Researcher: The target is a recombinase family protein from Kribbella, and the binder is a nanobody.

Target sequence: MTGKAPAVAYVNANLLITESEVTRVRESMARFADEWGYDLDRVHVEDRTSGRSAFNAMVTQLTAEDITTVLVPSLHHFAGIGHPVEVKNHLQLLTAGRVIPTGTT

Starting design: QVQLVETGGGLVQPGGSLRLSCTASGFTFDIPYYTWYRQAPGKQRELVAVIRVSNGKTNYTDSVRGRFTISRDNTKNMVYLQMNSLKPEDTAVYYCNVPLDTSWGQGTQVTVSS

Predicted complex (target, then binder):
């Protein structure tokens, strides 16, 4: 909200075994956003039934709302889309912004 | 299914120019942005340029900024890459693409050699 930069997040839930792990990752990302001054608008979650639709929805949001920050637990979460570093570079070029791995520790 | 056809490649001397073209067909939804990639022999494919459809904003990788210009013709679903001041390092197969989950075309070869 006030004074915070907008951000979106991407999580590949296929890397996680349980719903409690997904919940913990989402909570960790929310804490990261709050601590570092990001207004985390939406967490796009890819699961076994979505293919790439959550990633595509995130890209649509980034371009429609001019959001320049993408949070991700680690770049490995992009592995279902393409080579993780290439996906990061693509998003950074598209938005003129940053992809930030948040980590969980 | 989206199909992409790249044309306009060729052999050119250092300092020369080429204009690449891309036609996209077979899609049922509006494409939100277009990209150009290139792949040199033995190297990973790299992103070169992007253009957003809704507002025309562009961005470029640092190695081509100021030399290459991406543009599009909204009426024909055509995307262009104007390449000026070409260097031997620009030698590659150039591909256009739409959002990451589309297949690749055959590309067009650009060779910059004295």
């Amino acid at each position: 909200m006030t004074g915070k930069a907008p951000a979106v997040a991407y999580v590949n839930a296929n890397l996680l075994i349980t719903e409690s792990e997904v919940t913990r990752v989402r909570e960790s990302m929310a804490r990261f956003a709050d601590e570092w001054g990001y207004d985390l608008d939406r967490v796009h979650v890819e699961d076994r039934t979505s293919g790439r639709s959550a990633f595509n929805a995130m890209v649509t949001q980034l371009t429609a709302e001019d959001i320049t920050t993408v949070l991700v637990p680690s770049l490995h979460h992009f592995a279902g889309i393409g080579h993780p570093v290439e996906v990061k570079n693509h998003l950074q070029l598209l938005t003129a912004g940053r992809v930030i791995p948040t980590g969980t520790t | 299914q989206v199909q992409l056809v790249e044309t306009g490649g060729g052999l050119v001397q250092p300092g020369g120019s080429l204009r690449l073209s891309c036609t996209a067909s077979g899609f049922t939804f509006d494409i939100p942005y277009y990209t150009w990639y290139r792949q040199a022999p033995g190297k990973q494919r790299e992103l070169v340029a992007v253009i957003r459809v809704s507002n025309g904003k562009t961005n470029y990788t640092d190695s081509v900024r100021g030399r290459f210009t991406i543009s599009r013709d909204n009426t024909k679903n055509m995307v262009y890459l104007q390449m000026n001041s070409l260097k031997p390092e620009d030698t590659a197969v150039y591909y256009c693409n739409v959002p990451l989950d589309t297949s690749w075309g055959q590309g067009t070869q650009v060779t910059v050699s004295s």

How does the design sit?

Modeller: Every structure and binding outcome here comes from computation, not experiment. Numbering is sequential along each chain, not an antibody scheme.

The nanobody covers a largely helical surface. Its Tyr33 and Tyr37 hydrogen-bond to target His90, while its Leu47, Val50 and Asn59 gather around target Leu93. Binder Arg52 and Lys57 form salt bridges with target Asp66. In CDR3, Leu100 rests against target Phe55 and His90, and its backbone hydrogen-bonds to the target's own Arg52.

Researcher: What happens to binding with Y33H, in CDR1?

Modeller: Predicted binding decreases, so the starting design stays. Tyrosine lies against target Val59, His90 and Leu94. The histidine cannot be placed reliably, so its contacts offer no explanation.

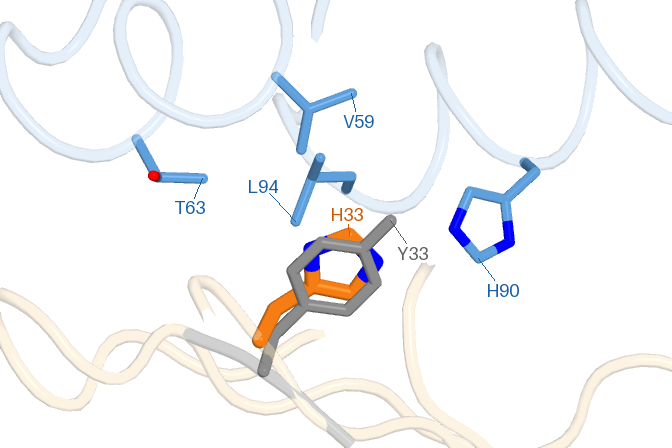
Y33H beside target Val59, Thr63, His90 and Leu94, with the old side chain gray, the new one orange and target residues blue. Here and below, any dashes link polar atoms that lie close in one sampled model; the description keeps to bonds found in a majority of the models.

Researcher: Does P99N, in CDR3, help or harm?

Modeller: It helps predicted binding and is carried forward. Proline has no lasting target contact, whereas asparagine hydrogen-bonds to target Asn56 and, through its backbone, to target Arg52. Removing proline's rigid ring may let the loop reach these polar partners.

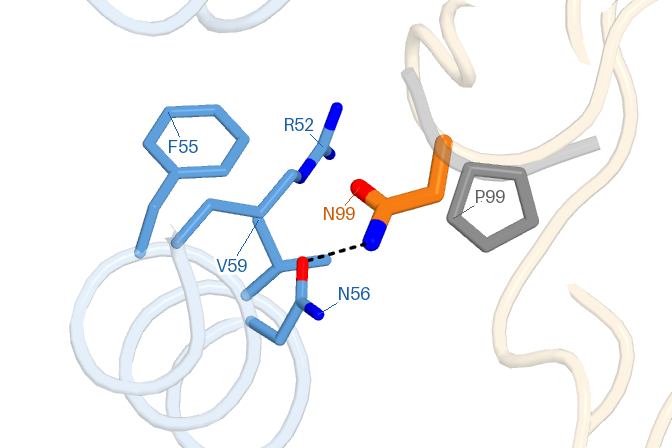
P99N with target Arg52, Phe55, Asn56 and Val59.

Researcher: Does binding go down with L100F next door?

Modeller: No, it is predicted to stay level, so leucine remains. Phenylalanine keeps the backbone bond to target Arg52 and the contacts with target Val87 and His90. It also reaches target Ile81, without evident benefit.

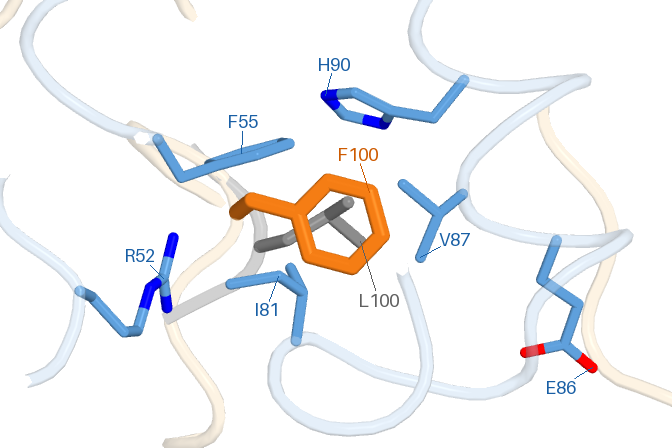
L100F with target Arg52, Ile81, Val87 and His90.

Researcher: True or false: the L100V candidate and the best design so far bind about equally.

Modeller: False; it is predicted to bind worse and is dropped. Valine touches target Phe55 and His90 but not Val87, and binder positions 99 and 100 both lose their backbone bonds to target Arg52. The shorter, branched side chain may seat the loop differently.

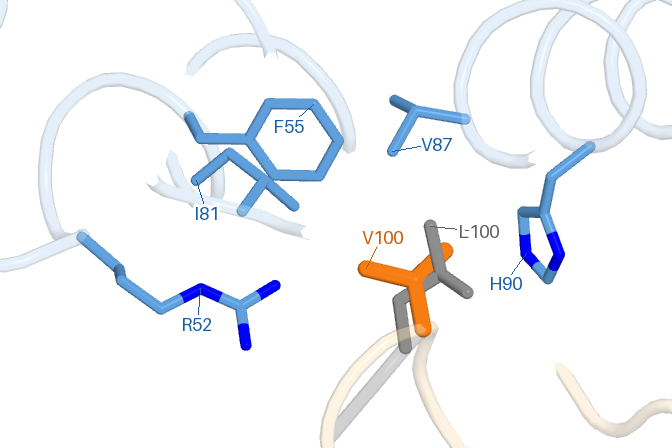
L100V with target Arg52, Phe55, Val87 and His90.

Researcher: Now that Asn99 is present, is Y33H better, worse or a tie?

Modeller: Better, by prediction, and it is kept. Histidine gives up target Val59 but retains the hydrogen bond to target His90 and the contact with Leu94. Elsewhere, binder Arg45 gains a salt bridge to target Glu86, and binder Leu100 meets target Phe55. Only P99N separates this from the earlier Y33H candidate, suggesting that CDR3 influences which ring fits here.

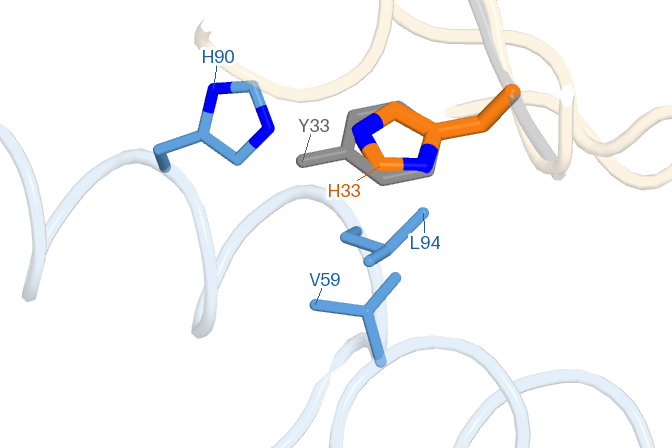
Y33H with target Val59, His90 and Leu94.

Researcher: What does V50M, in CDR2, do to binding?

Modeller: Predicted binding falls sharply, so valine stays. Methionine keeps valine's contacts with target Leu93 and Leu94 and adds His90. However, binder Thr35 loses target His90, and binder Leu100 loses target Phe55. The longer chain probably crowds its neighbours.

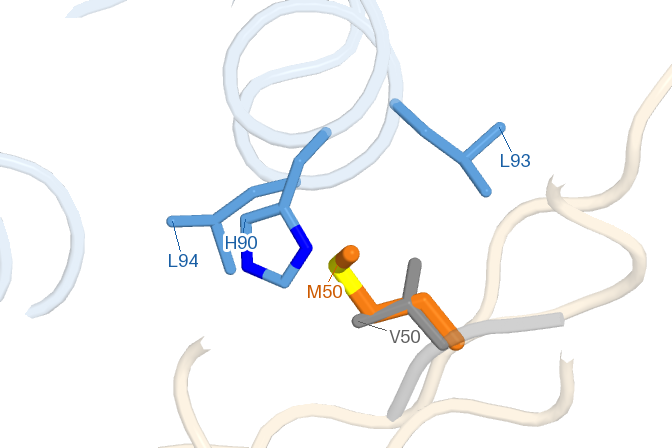
V50M with target His90, Leu93 and Leu94.

Researcher: Does R52H, in the binder's CDR2, help or harm?

Modeller: It harms predicted binding greatly and is discarded. Histidine preserves the hydrogen bond to the backbone of target Leu94, but loses arginine's contact with target Thr63 and salt bridge to Asp66. Binder Thr35 and Leu100 also part from target His90 and Phe55, respectively, so no single loss can be blamed.

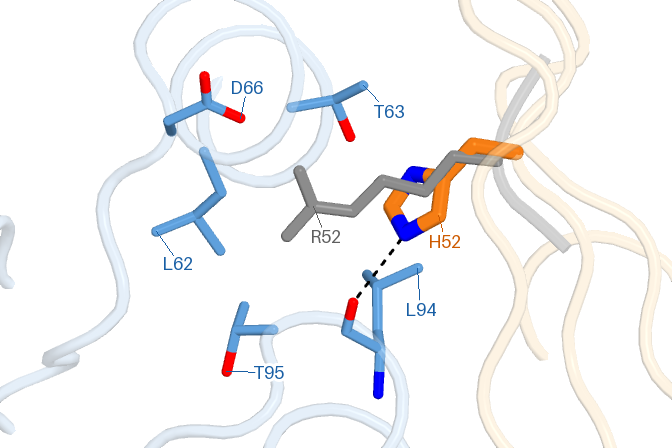
R52H with target Thr63, Asp66 and Leu94.

Researcher: Does binding go down with L100Y?

Modeller: Yes, steeply in the prediction, so leucine stays. Tyrosine keeps the backbone bond and the contacts with target Phe55, Ile81 and His90, while trading target Val87 for Val59 and Leu91. Those contacts don't explain the drop, though burying a hydroxyl among hydrophobic residues could be costly.

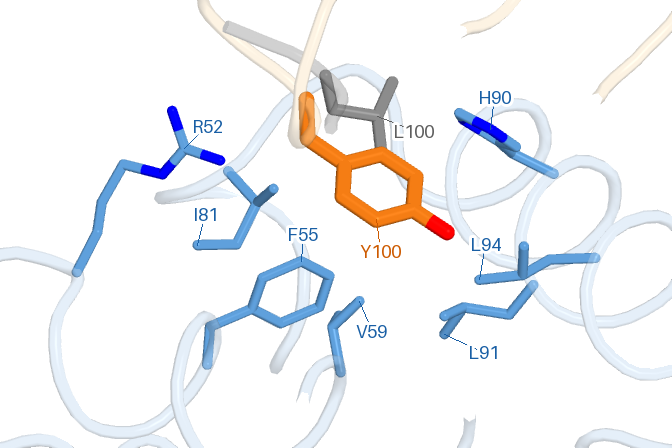
L100Y with target Phe55, Val59, Ile81, His90 and Leu91.

Researcher: True or false: with His33 in place, the L100F candidate binds about as well as the best design so far.

Modeller: False; it is predicted to bind better and is carried forward. Phenylalanine leaves target Ile81, keeps leucine's other contacts and adds target Val59, Leu91 and Leu94. Target His90 also gains a hydrogen bond from binder Thr35 and packing from binder Tyr37. A ring without a hydroxyl seems to suit this hydrophobic pocket. Since the same replacement ties alongside Tyr33, the smaller His33 may make room for it.

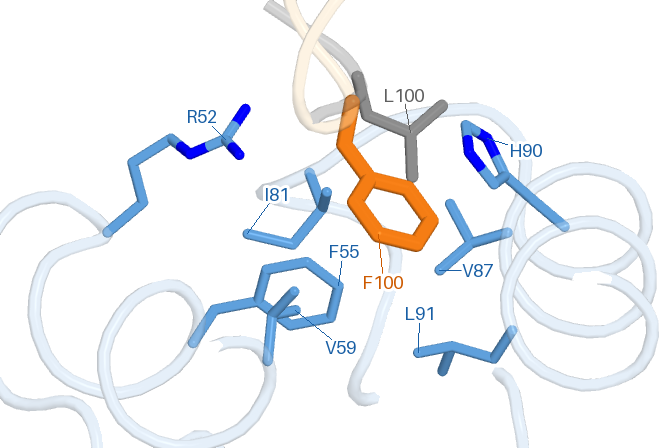
L100F with target Phe55, Val59, Val87, His90 and Leu91.

Researcher: How would you tag N59Y, in CDR2: better, worse or tie?

Modeller: Far worse in predicted binding, so asparagine stays. Tyrosine spreads from target Leu93 onto Leu94 and Ala96, but gives up the hydrogen bond to Leu93's backbone. Binder Thr35 loses its bond to target His90, and binder Tyr37 its packing against target Glu86 and His90. The added bulk may shift the interface.

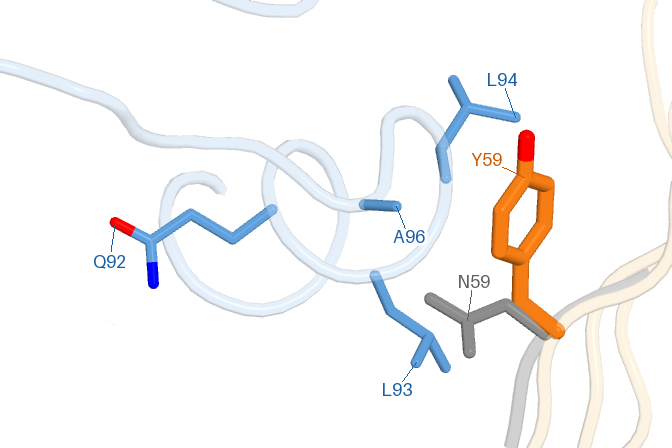
N59Y with target Gln92, Leu93, Leu94 and Ala96.

Researcher: What happens with S54V, in the same loop?

Modeller: Predicted binding stays put, and serine is retained. It has no consistent target contact, and valine only grazes target Thr63, probably too lightly to matter.

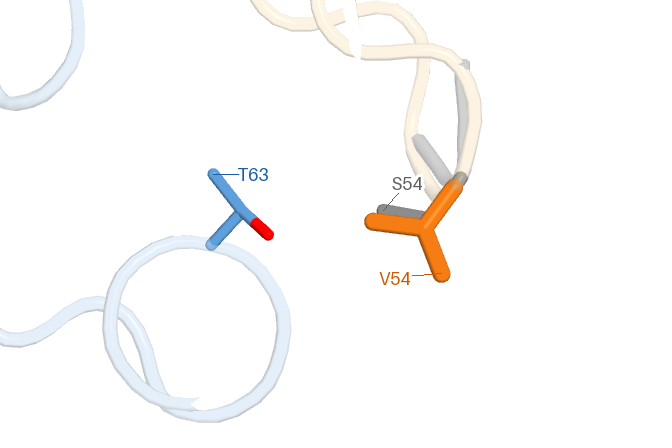
S54V with target Thr63.

Researcher: Does nearby G56D help or harm?

Modeller: Neither, really, according to the prediction, so glycine stays. Neither residue holds a target contact, leaving the added charge with no partner across the interface.

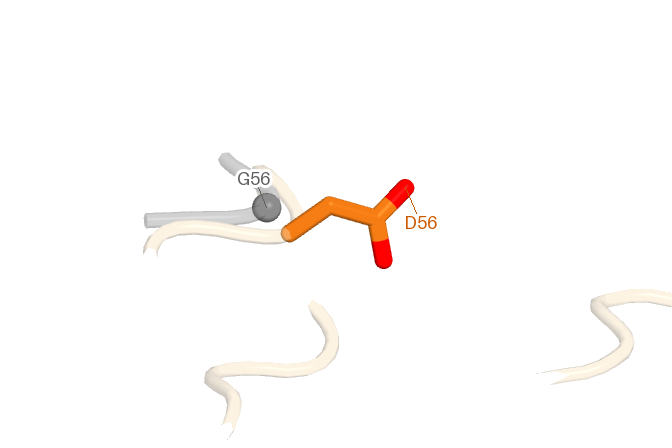
G56D, with no target residue close enough to be drawn.

Researcher: Does binding drop with R52V in the binder?

Modeller: No, it is expected to stay level, and arginine is kept. Valine still touches target Thr63 but loses the salt bridge to target Asp66 and the bonds to the backbones of Thr63 and Leu94. Those polar links may bring little net gain, since water competes for them.

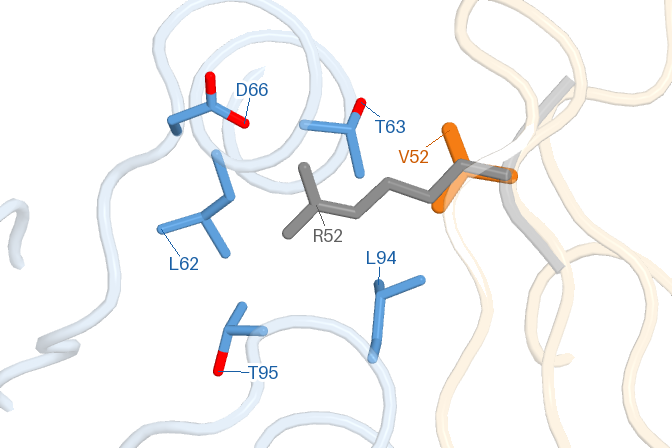
R52V with target Thr63, Asp66 and Leu94.

Researcher: True or false: T35V, in CDR1, leaves binding about equal.

Modeller: True, as modelled, so threonine remains. Valine is similar in shape but has no hydroxyl to bond with target His90, and merely brushes it. Binder Tyr37 loses its packing against target His90, and binder Phe100 against target Leu94. These losses appear tolerable.

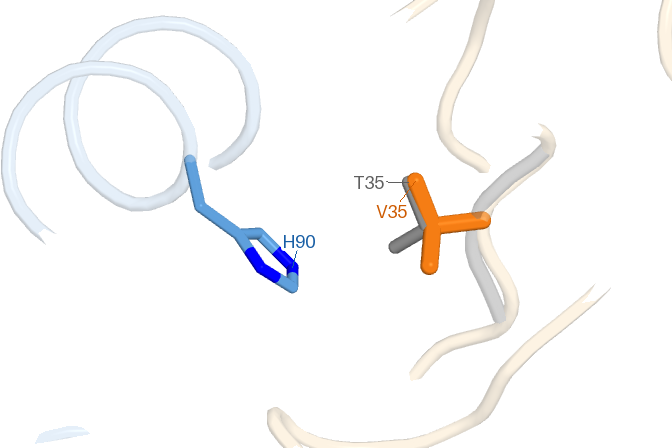
T35V with target His90.

Researcher: Is the binder replacement R52K better, worse or a tie?

Modeller: Worse, by prediction, and it is dropped. Lysine lies against target Thr63 and Leu94 but, despite its charge, makes none of arginine's polar links. Binder Lys57 also loses its salt bridge to target Asp66, which may be what separates this candidate from the valine one.

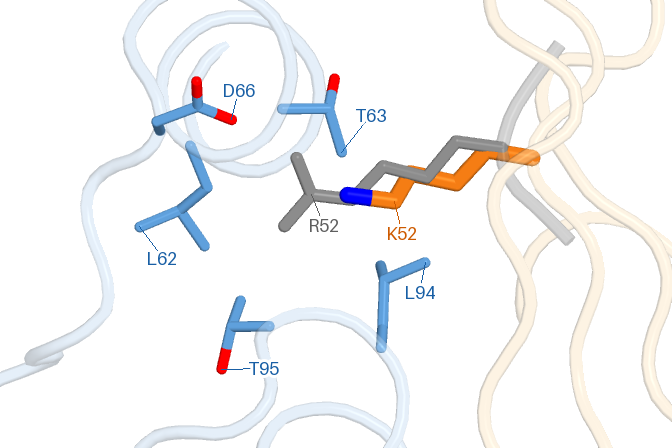
R52K with target Thr63, Asp66 and Leu94.

Researcher: What happens with R52I at that position?

Modeller: Computed binding holds steady, so arginine stays. Isoleucine also rests on target Thr63 and Leu94 without the polar links, but binder Lys57 keeps its salt bridge. A branched hydrophobic side chain seems an adequate substitute.

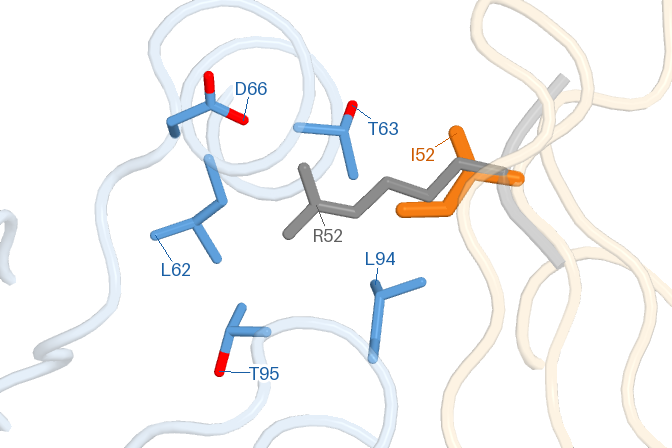
R52I with target Thr63, Asp66 and Leu94.

Researcher: Does T102L, in CDR3, help or harm?

Modeller: Neither, in the prediction, and it is not adopted. Threonine skims target Ile81, and leucine skims target Ile81 and Gly82, presumably burying little extra surface.

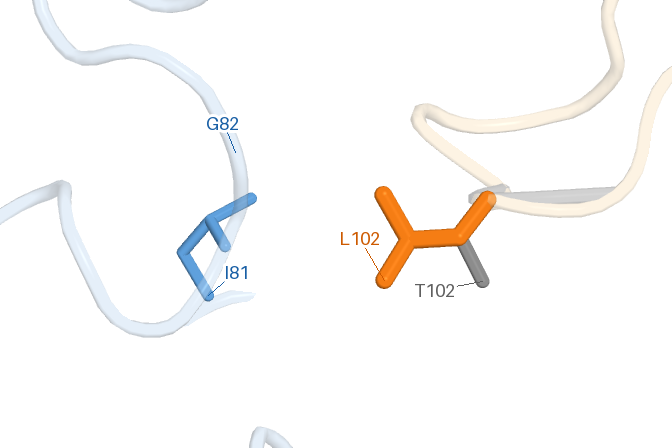
T102L with target Ile81 and Gly82.

Researcher: Which design is best overall?

Modeller: The one carrying Y33H, P99N and L100F. It is predicted to bind far better than the start, with a confidently modelled interface.

Final design: QVQLVETGGGLVQPGGSLRLSCTASGFTFDIPHYTWYRQAPGKQRELVAVIRVSNGKTNYTDSVRGRFTISRDNTKNMVYLQMNSLKPEDTAVYYCNVNFDTSWGQGTQVTVSS

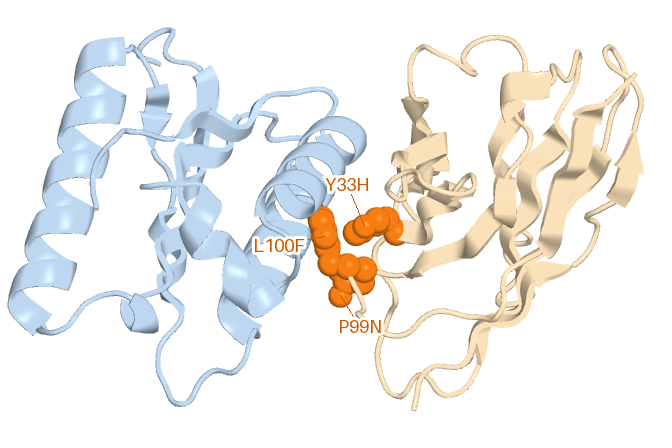
The final complex, with the target pale blue, the binder pale orange and the side chains changed by Y33H, P99N and L100F as orange spheres.

Researcher: What does this target want from a binder?

Modeller: The predictions favor hydrogen bonds to target His90 surrounded by hydrophobic packing. Binder His33, Thr35 and Tyr37 supply those bonds, though Thr35's appears dispensable. Binder Phe100 fills the pocket lined by target Phe55, Val59, Val87, Leu91 and Leu94, while its backbone and that of binder Asn99 hold target Arg52. These preferences depend on context: His33 is favored once Asn99 is present, and Phe100 once His33 joins it.

Near target Leu93, they favor compact Val50 and hydrogen-bonding Asn59 on the binder, alongside its Leu47. Binder Arg45 and Lys57 pair with target Glu86 and Asp66, though neither is tested by replacement. Binder position 52 accepts arginine, valine or isoleucine, and the replacements at peripheral positions 54, 56 and 102 change little.

The predictions disfavor methionine at binder position 50, histidine or lysine at 52, tyrosine at 59, and valine or tyrosine at 100. Touching more of the target is not enough, especially when neighbouring contacts are lost.